# Mutating a minibinder against a PTS EIIA type-2 domain-containing protein

The target was a bacterial PTS EIIA type-2 domain-containing protein.

Target sequence: MQLKISEYLRPEAIIMEIKAKDKIAAINELVDHMVRNKLVSNGEEFVKALAKRENLESTGIGDGIAIPHARTNAVEDLILAFARSPKGIDFSSIDGKPSHIIFLIASPEGKKSEYIMALAKLSRFLRKHAVRELLRNAKDPVDVMDIVKKNEE

Starting binder: MSEKEEEDKALDELEQAIDDFFAGRRSISLATIESIEKSLAENVEDPDVVEDAREFFKEFKEAAAQ

Structure prediction before any mutation:
Amino acid sequence: MQLKISEYLRPEAIIMEIKAKDKIAAINELVDHMVRNKLVSNGEEFVKALAKRENLESTGIGDGIAIPHARTNAVEDLILAFARSPKGIDFSSIDGKPSHIIFLIASPEGKKSEYIMALAKLSRFLRKHAVRELLRNAKDPVDVMDIVKKNEE
Amino acid sequence: MSEKEEEDKALDELEQAIDDFFAGRRSISLATIESIEKSLAENVEDPDVVEDAREFFKEFKEAAAQ
């Protein structure tokens, strides 16, 4: 059975309106949220891994999307998080557009195939204009989960 | 090389292609795509990884055919 993104995205890892104004601040705000909701215990190490990967090469993929990602043993299993920025955040996307939808992916070092599969699936999923519009208009975390569940195939 | 080492090498090639895509380096040849897909099919036990890779590369293949 193929990996389902909805099995690794937790409602407690969803921020409907992120306040951050830059990409490193966005990573910090998402991770802090996940720590507060007990999804991650070592937030400082988690931020370091994500920021290191982001600073190497931007993860802004265009069309209003960024996918910050890292393998790090700061997480115990493959985990996804979601944030929406109404004003947009500069992720240095090649199309020059700000990112309004941010999906975070992380896994421990030993979950390489699952991590790669999640990256591939998420990038395909978010290339669909209709999915991006649904996510931009989602009302709450339950709505985000429903959109992912209905469209991840 | 062991079976695990061959699998990791194939996965590393796929990961690099995804990271190139994220960085805007979307100029990848059909021959390179086919080589990666073949390596995954031969060396990765999970057929879902192979299928997901093929779906990821589908856009590049369609663009190259035009």

All structures, and all judgments of whether a mutation strengthened, weakened or preserved binding, came from computation rather than measurement.

## Phe56→Gly

Phe56→Gly brought a large predicted decline from the working design, the best binder so far and at this point the starting sequence. In the binder's third helix, Phe56 had rested against target Ala120. The glycine variant could not be placed on the target with confidence. Glycine removes the ring and favors helices poorly, so both packing and fold may have suffered.

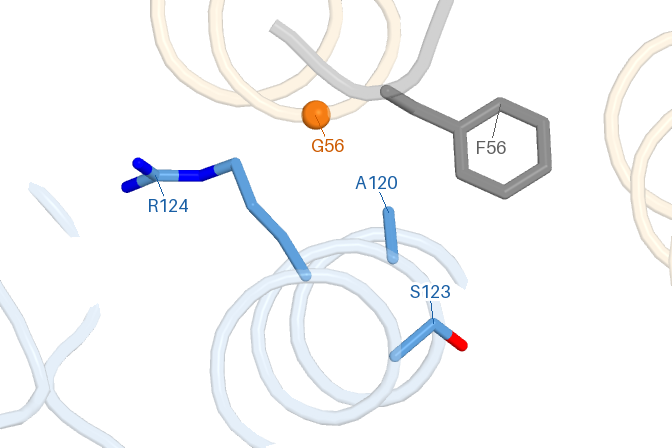
Phe56→Gly near target Ala120, Ser123 and Arg124, with the old side chain in gray, the new in orange and target residues in blue. Here and below, any dashes link polar atoms that lie close in one sampled model; the text goes by what most predictions agree on, which may be fewer bonds.

## Asp8→Ile

Introducing Asp8→Ile into the first helix lowered predicted affinity. Aspartate had only grazed target Lys112, and isoleucine found no stable contact. Even a loosely placed negative charge may have been useful beside that lysine.

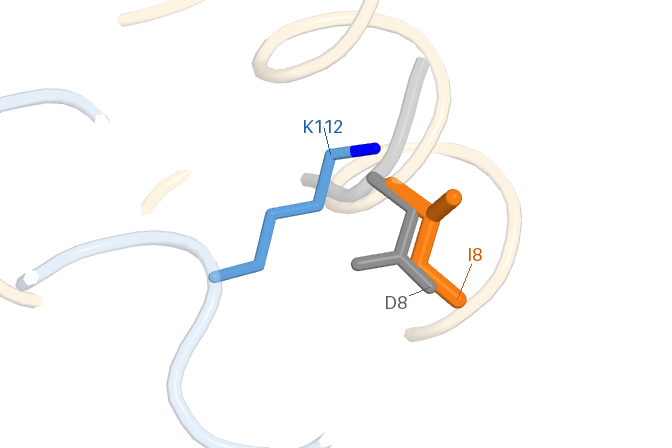
Asp8→Ile near target Lys112.

## Asp52→Glu

Given Asp52→Glu, the model expected greatly improved binding, and this variant became the working design. From the third helix, aspartate had packed against target Met117 and Lys121 and formed a salt bridge with the lysine. Glutamate kept that packing, added Ala120, hydrogen-bonded to the Lys121 backbone and moved the salt bridge to Arg124. Its extra methylene probably let it lie along the target helix while carrying the same charge to a better partner.

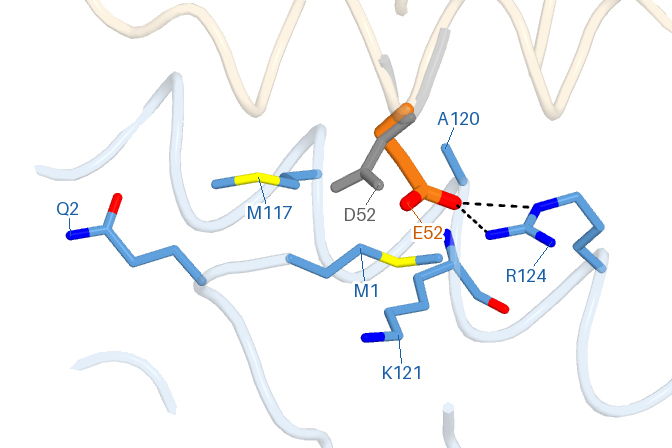
Asp52→Glu among target Met1, Gln2, Met117, Ala120, Lys121 and Arg124.

## Ile18→Val

Ile18→Val was likely a setback. Both side chains reached from the first helix to target Leu119 and Ala120. With the partners unchanged, the shorter valine presumably filled this hydrophobic patch less completely.

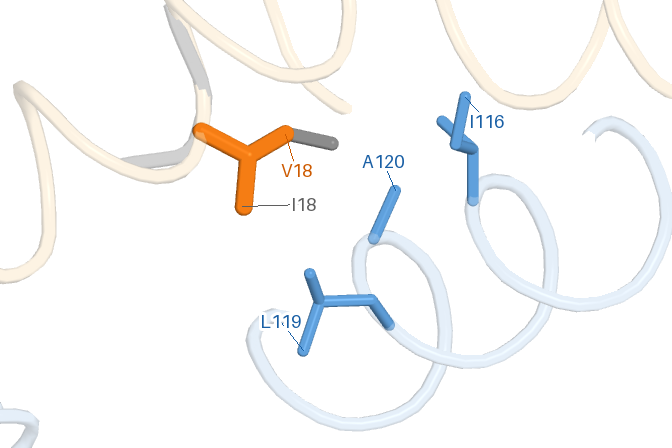
Ile18→Val beside target Ile116, Leu119 and Ala120.

## Ala63→Arg

Ala63→Arg showed no real departure from the working design in predicted affinity and was not kept. Alanine, late in the third helix, had made no lasting target contact. Arginine brought a positive charge near target Arg127, but a flexible, exposed side chain may easily escape such repulsion.

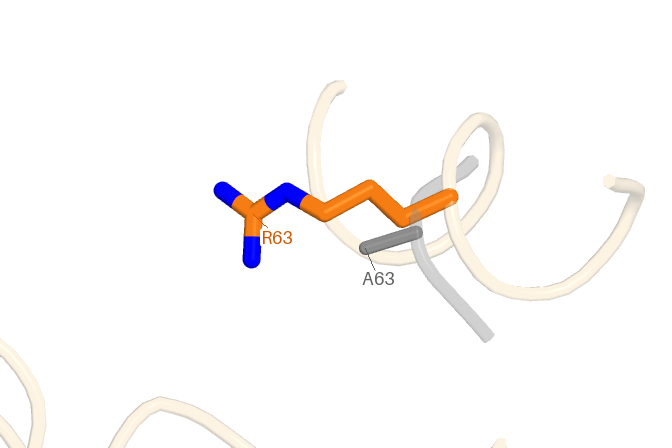
Ala63→Arg, with no target residue close enough to be drawn.

## Phe22→Tyr

Introducing Phe22→Tyr reduced the binder's modelled affinity. Near the end of the first helix, phenylalanine had nestled among target Ile61, Ile67, His69, Leu119 and Ser123. Tyrosine retained these neighbors and added a hydrogen bond to the Leu119 backbone. That bond may not have repaid the cost of stripping water from a hydroxyl and fitting it into a largely nonpolar pocket.

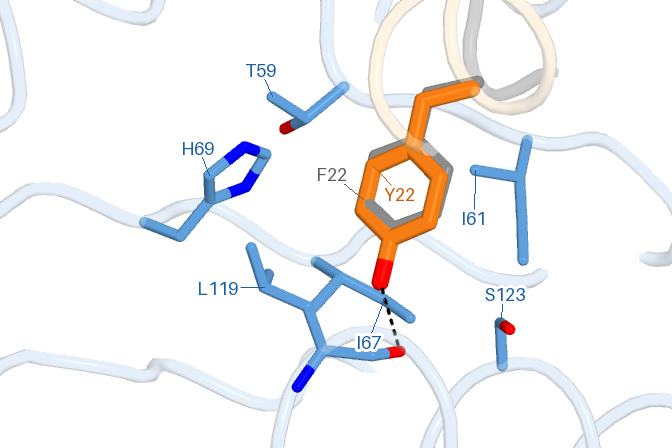
Phe22→Tyr among target Thr59, Ile61, Ile67, His69, Leu119 and Ser123.

## Asp48→Thr

With Asp48→Thr, the model expected essentially unaltered binding, and the working design stood. Early in the third helix, aspartate had touched target Gln2 and hydrogen-bonded to its backbone. Threonine merely brushed Gln2 and Met117, and binder Glu52 slipped off target Ala120. The bond to the target's probably mobile N-terminus therefore seemed dispensable.

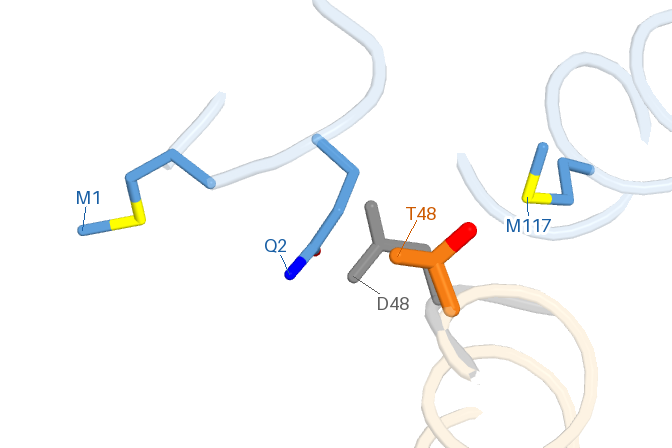
Asp48→Thr near target Met1, Gln2 and Met117.

## Asp48→Pro

Asp48→Pro was likely a step backward. Proline traded the Gln2 contacts for packing against target Met1, while binder Asp46 gained a hydrogen bond to target Ser113. Since threonine had lost the Gln2 bond without harm, a more plausible cause was proline's rigid backbone, which may have distorted the start of the helix.

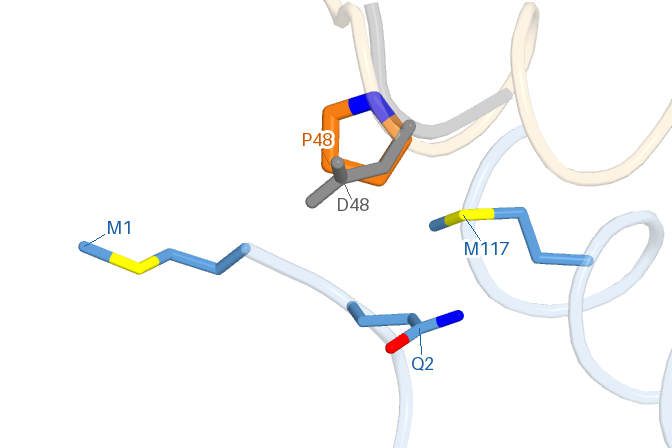
Asp48→Pro near target Met1, Gln2 and Met117.

## Glu51→Tyr

Glu51→Tyr left predicted affinity level with the working design and was set aside. This third-helix glutamate had no consistent partner on the target, whereas tyrosine leaned against Gln2. Extra contact with the target's N-terminus apparently counted for little.

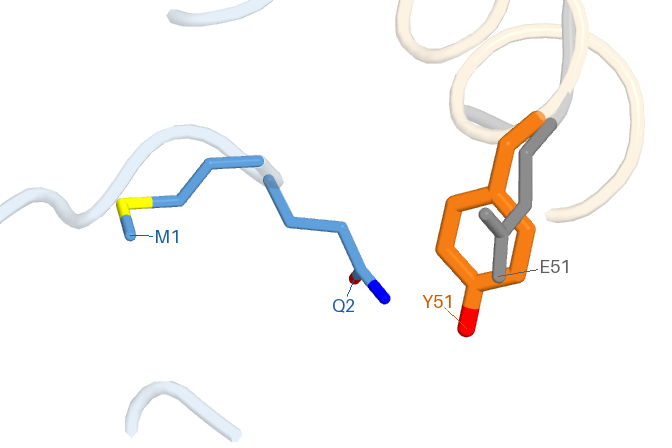
Glu51→Tyr near target Met1 and Gln2.

## Glu52→Pro

Introducing Glu52→Pro sharply lowered predicted affinity. Proline still touched target Met117 and Lys121 but gave up the Ala120 packing, the backbone hydrogen bond and the Arg124 salt bridge. Elsewhere, binder Phe56 left target Ala120, and binder Arg26 lost its hydrogen bond to the target's Ile61 backbone. Lacking an amide hydrogen, proline probably disrupted the helix as well as removing a useful carboxylate.

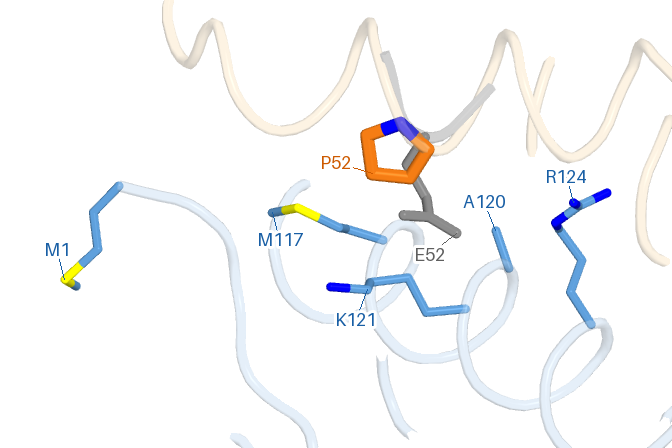
Glu52→Pro among target Met1, Met117, Ala120, Lys121 and Arg124.

## Arg26→Tyr

Given Arg26→Tyr, the model expected diminished binding. From the loop after the first helix, arginine had donated a hydrogen bond to the backbone of target Ile61, while tyrosine made no persistent contact. Binder Glu59 gained packing against target Arg124, but binder Glu52 and Phe56 both lost touch with target Ala120. The arginine may thus have helped seat the whole binder.

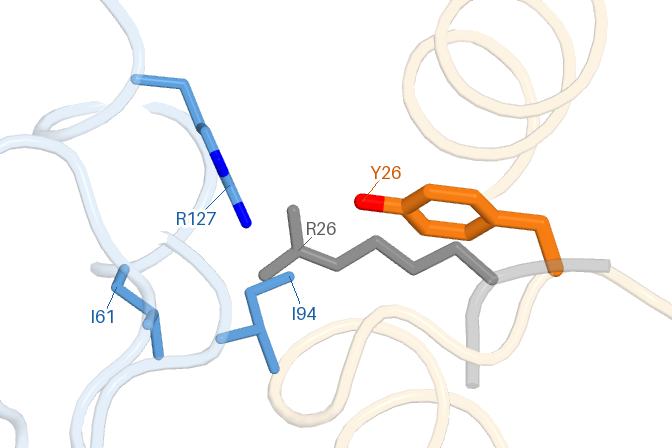
Arg26→Tyr near target Ile61, Ile94 and Arg127.

## Arg26→Phe

Arg26→Phe was likely a setback too. Phenylalanine also failed to engage the target, and the same shifts appeared at binder Glu52, Phe56 and Glu59. The shared result suggested that the trouble lay in losing arginine's long, flexible hydrogen-bond donor, rather than in tyrosine's hydroxyl.

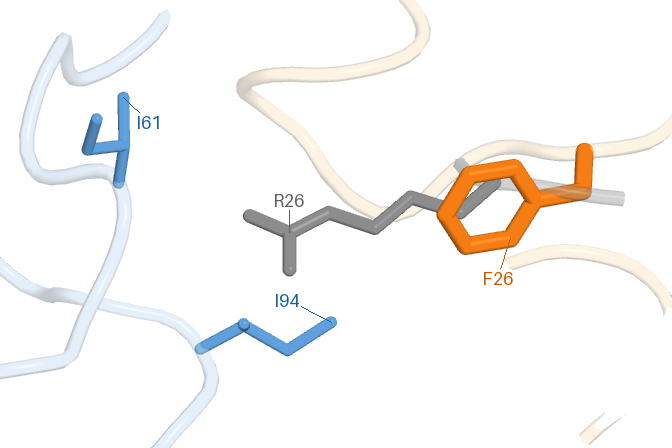
Arg26→Phe near target Ile61 and Ile94.

## Glu52→Leu

Glu52→Leu produced a predicted decline from the working design. Leucine preserved the packing against target Met117, Ala120 and Lys121 but could make neither the hydrogen bond nor the salt bridge.

The first helix also shifted. Binder Asp12, Glu15 and Gln16 gained polar contacts with target Arg71, Tyr115 and Glu57, respectively, while binder Phe22 drew away from target Ile67, His69 and Leu119. Together with the aspartate and proline results, this suggested that position 52 needed both reach and negative charge.

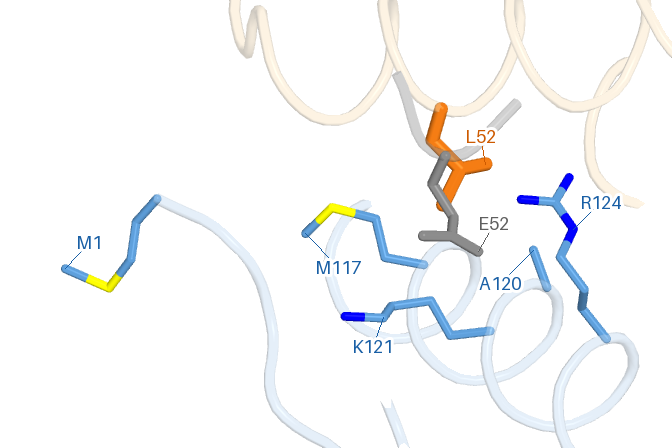
Glu52→Leu among target Met1, Met117, Ala120, Lys121 and Arg124.

## Glu15→Gln

Introducing Glu15→Gln raised predicted affinity, and this variant, which also carried Glu52, became the working design. In the first helix, glutamate had packed against target Ile116 and formed a salt bridge with Arg71. Glutamine kept the packing without the bridge, and binder Asp19 lost its hydrogen bond to target His69. These contacts did not explain the gain. One possibility is that a neutral amide was cheaper to bury beside a hydrophobic surface.

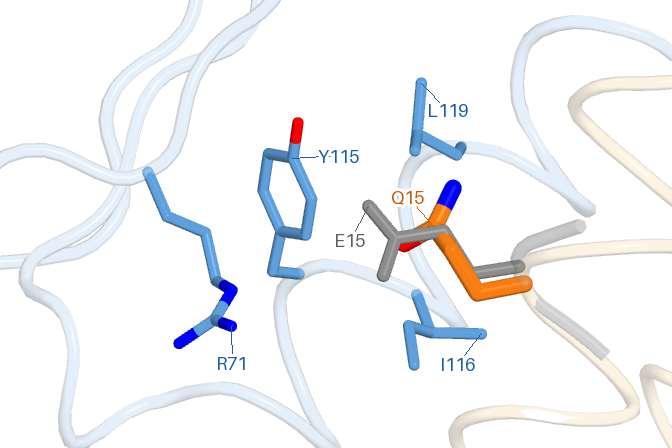
Glu15→Gln near target Arg71, Tyr115, Ile116 and Leu119.

## Ala23→Ser

With Ala23→Ser, the model expected weaker binding. At the end of the first helix, alanine had lightly touched target Glu57 and Ile94. Serine packed against Glu57 and hydrogen-bonded to it, so the contacts offered no clear reason for the decline. An exposed hydrogen bond competes with water, however, and serine stabilizes helices less than alanine does.

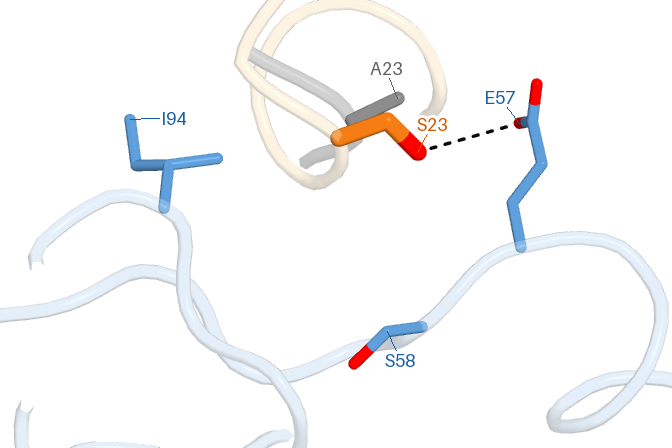
Ala23→Ser near target Glu57, Ser58 and Ile94.

## Glu59→Asp

Glu59→Asp was likely a wash and was not carried forward. Either acid formed a salt bridge from the third helix to target Arg127. Unlike at position 52, length seemed to matter little, perhaps because the arginine could move to meet either side chain.

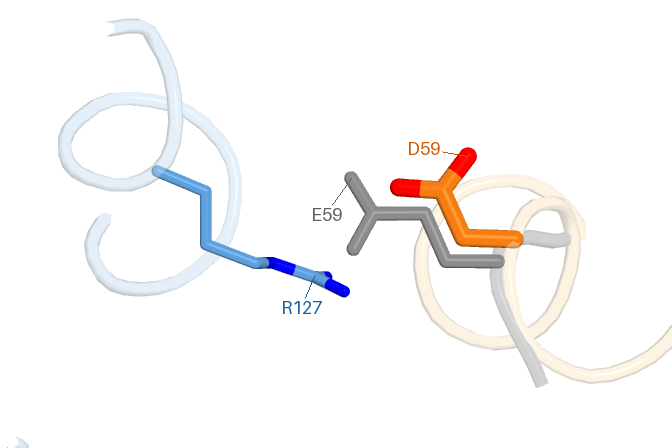
Glu59→Asp beside target Arg127.

## Glu7→Tyr

Glu7→Tyr made no appreciable difference to predicted affinity, so the working design was unchanged. Glutamate, early in the first helix, had not engaged the target, and tyrosine only skimmed target Ser113. The position probably lay too far toward the rim for a ring to bury much surface.

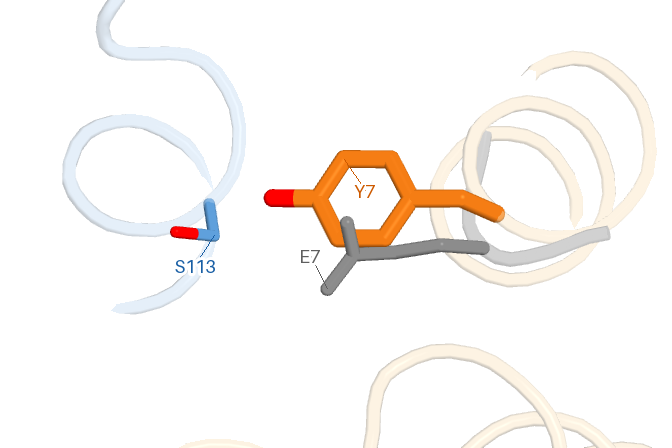
Glu7→Tyr near target Ser113.

## The resulting design

The best design overall carried Glu15→Gln/Asp52→Glu. It was predicted to bind far better than the starting binder, with a confidently modelled interface.

Final binder: MSEKEEEDKALDELQQAIDDFFAGRRSISLATIESIEKSLAENVEDPDVVEEAREFFKEFKEAAAQ

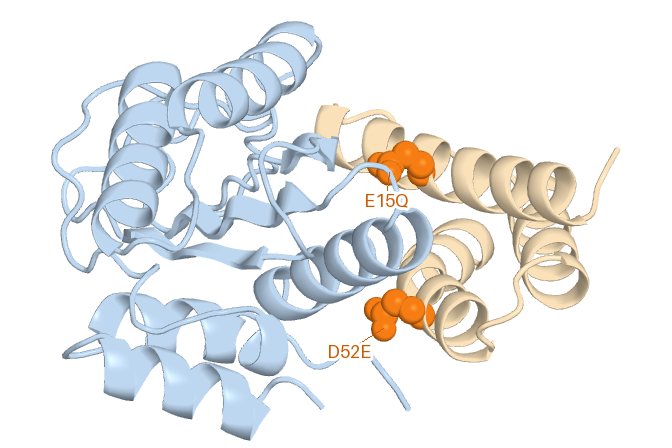
The whole final complex, with the target in pale blue, the binder in pale orange and side chains that differ from the start as orange spheres.

## What this target wants from a binder

The predictions favored close nonpolar packing along the target helix running from Lys112 to Arg127. Binder Leu11 and Leu14 covered target Ile116, Val49 met Met117, and Phe21 lay against Arg127, though none of these was mutated. Where tested, isoleucine was preferred at binder position 18, against Leu119 and Ala120. Phenylalanine was preferred both at 56, over Ala120, and at 22, in the pocket around Ile61, Ile67 and Leu119.

Around this core, the models favored acids facing the target's basic residues. The clearest case was binder Glu52, long enough to pack along the helix and pair with Arg124. Binder Asp8 and Asp12 paired with Lys112, Asp19 with Arg53, and either acid at 59 with Arg127. Position 15 was the exception, preferring neutral glutamine. On the binder's loop, Arg25 paired with target Glu57, and Arg26 bonded to the Ile61 backbone.

The predictions argued against proline at binder positions 48 and 52, glycine at 56, a shorter side chain at 18, aromatic rings at 26, and hydrophobic replacements for the acids at 8 and 52. Hydroxyls at 22 and 23 were disfavored despite their new hydrogen bonds, and larger side chains at the peripheral positions 7, 51 and 63 brought no predicted gain.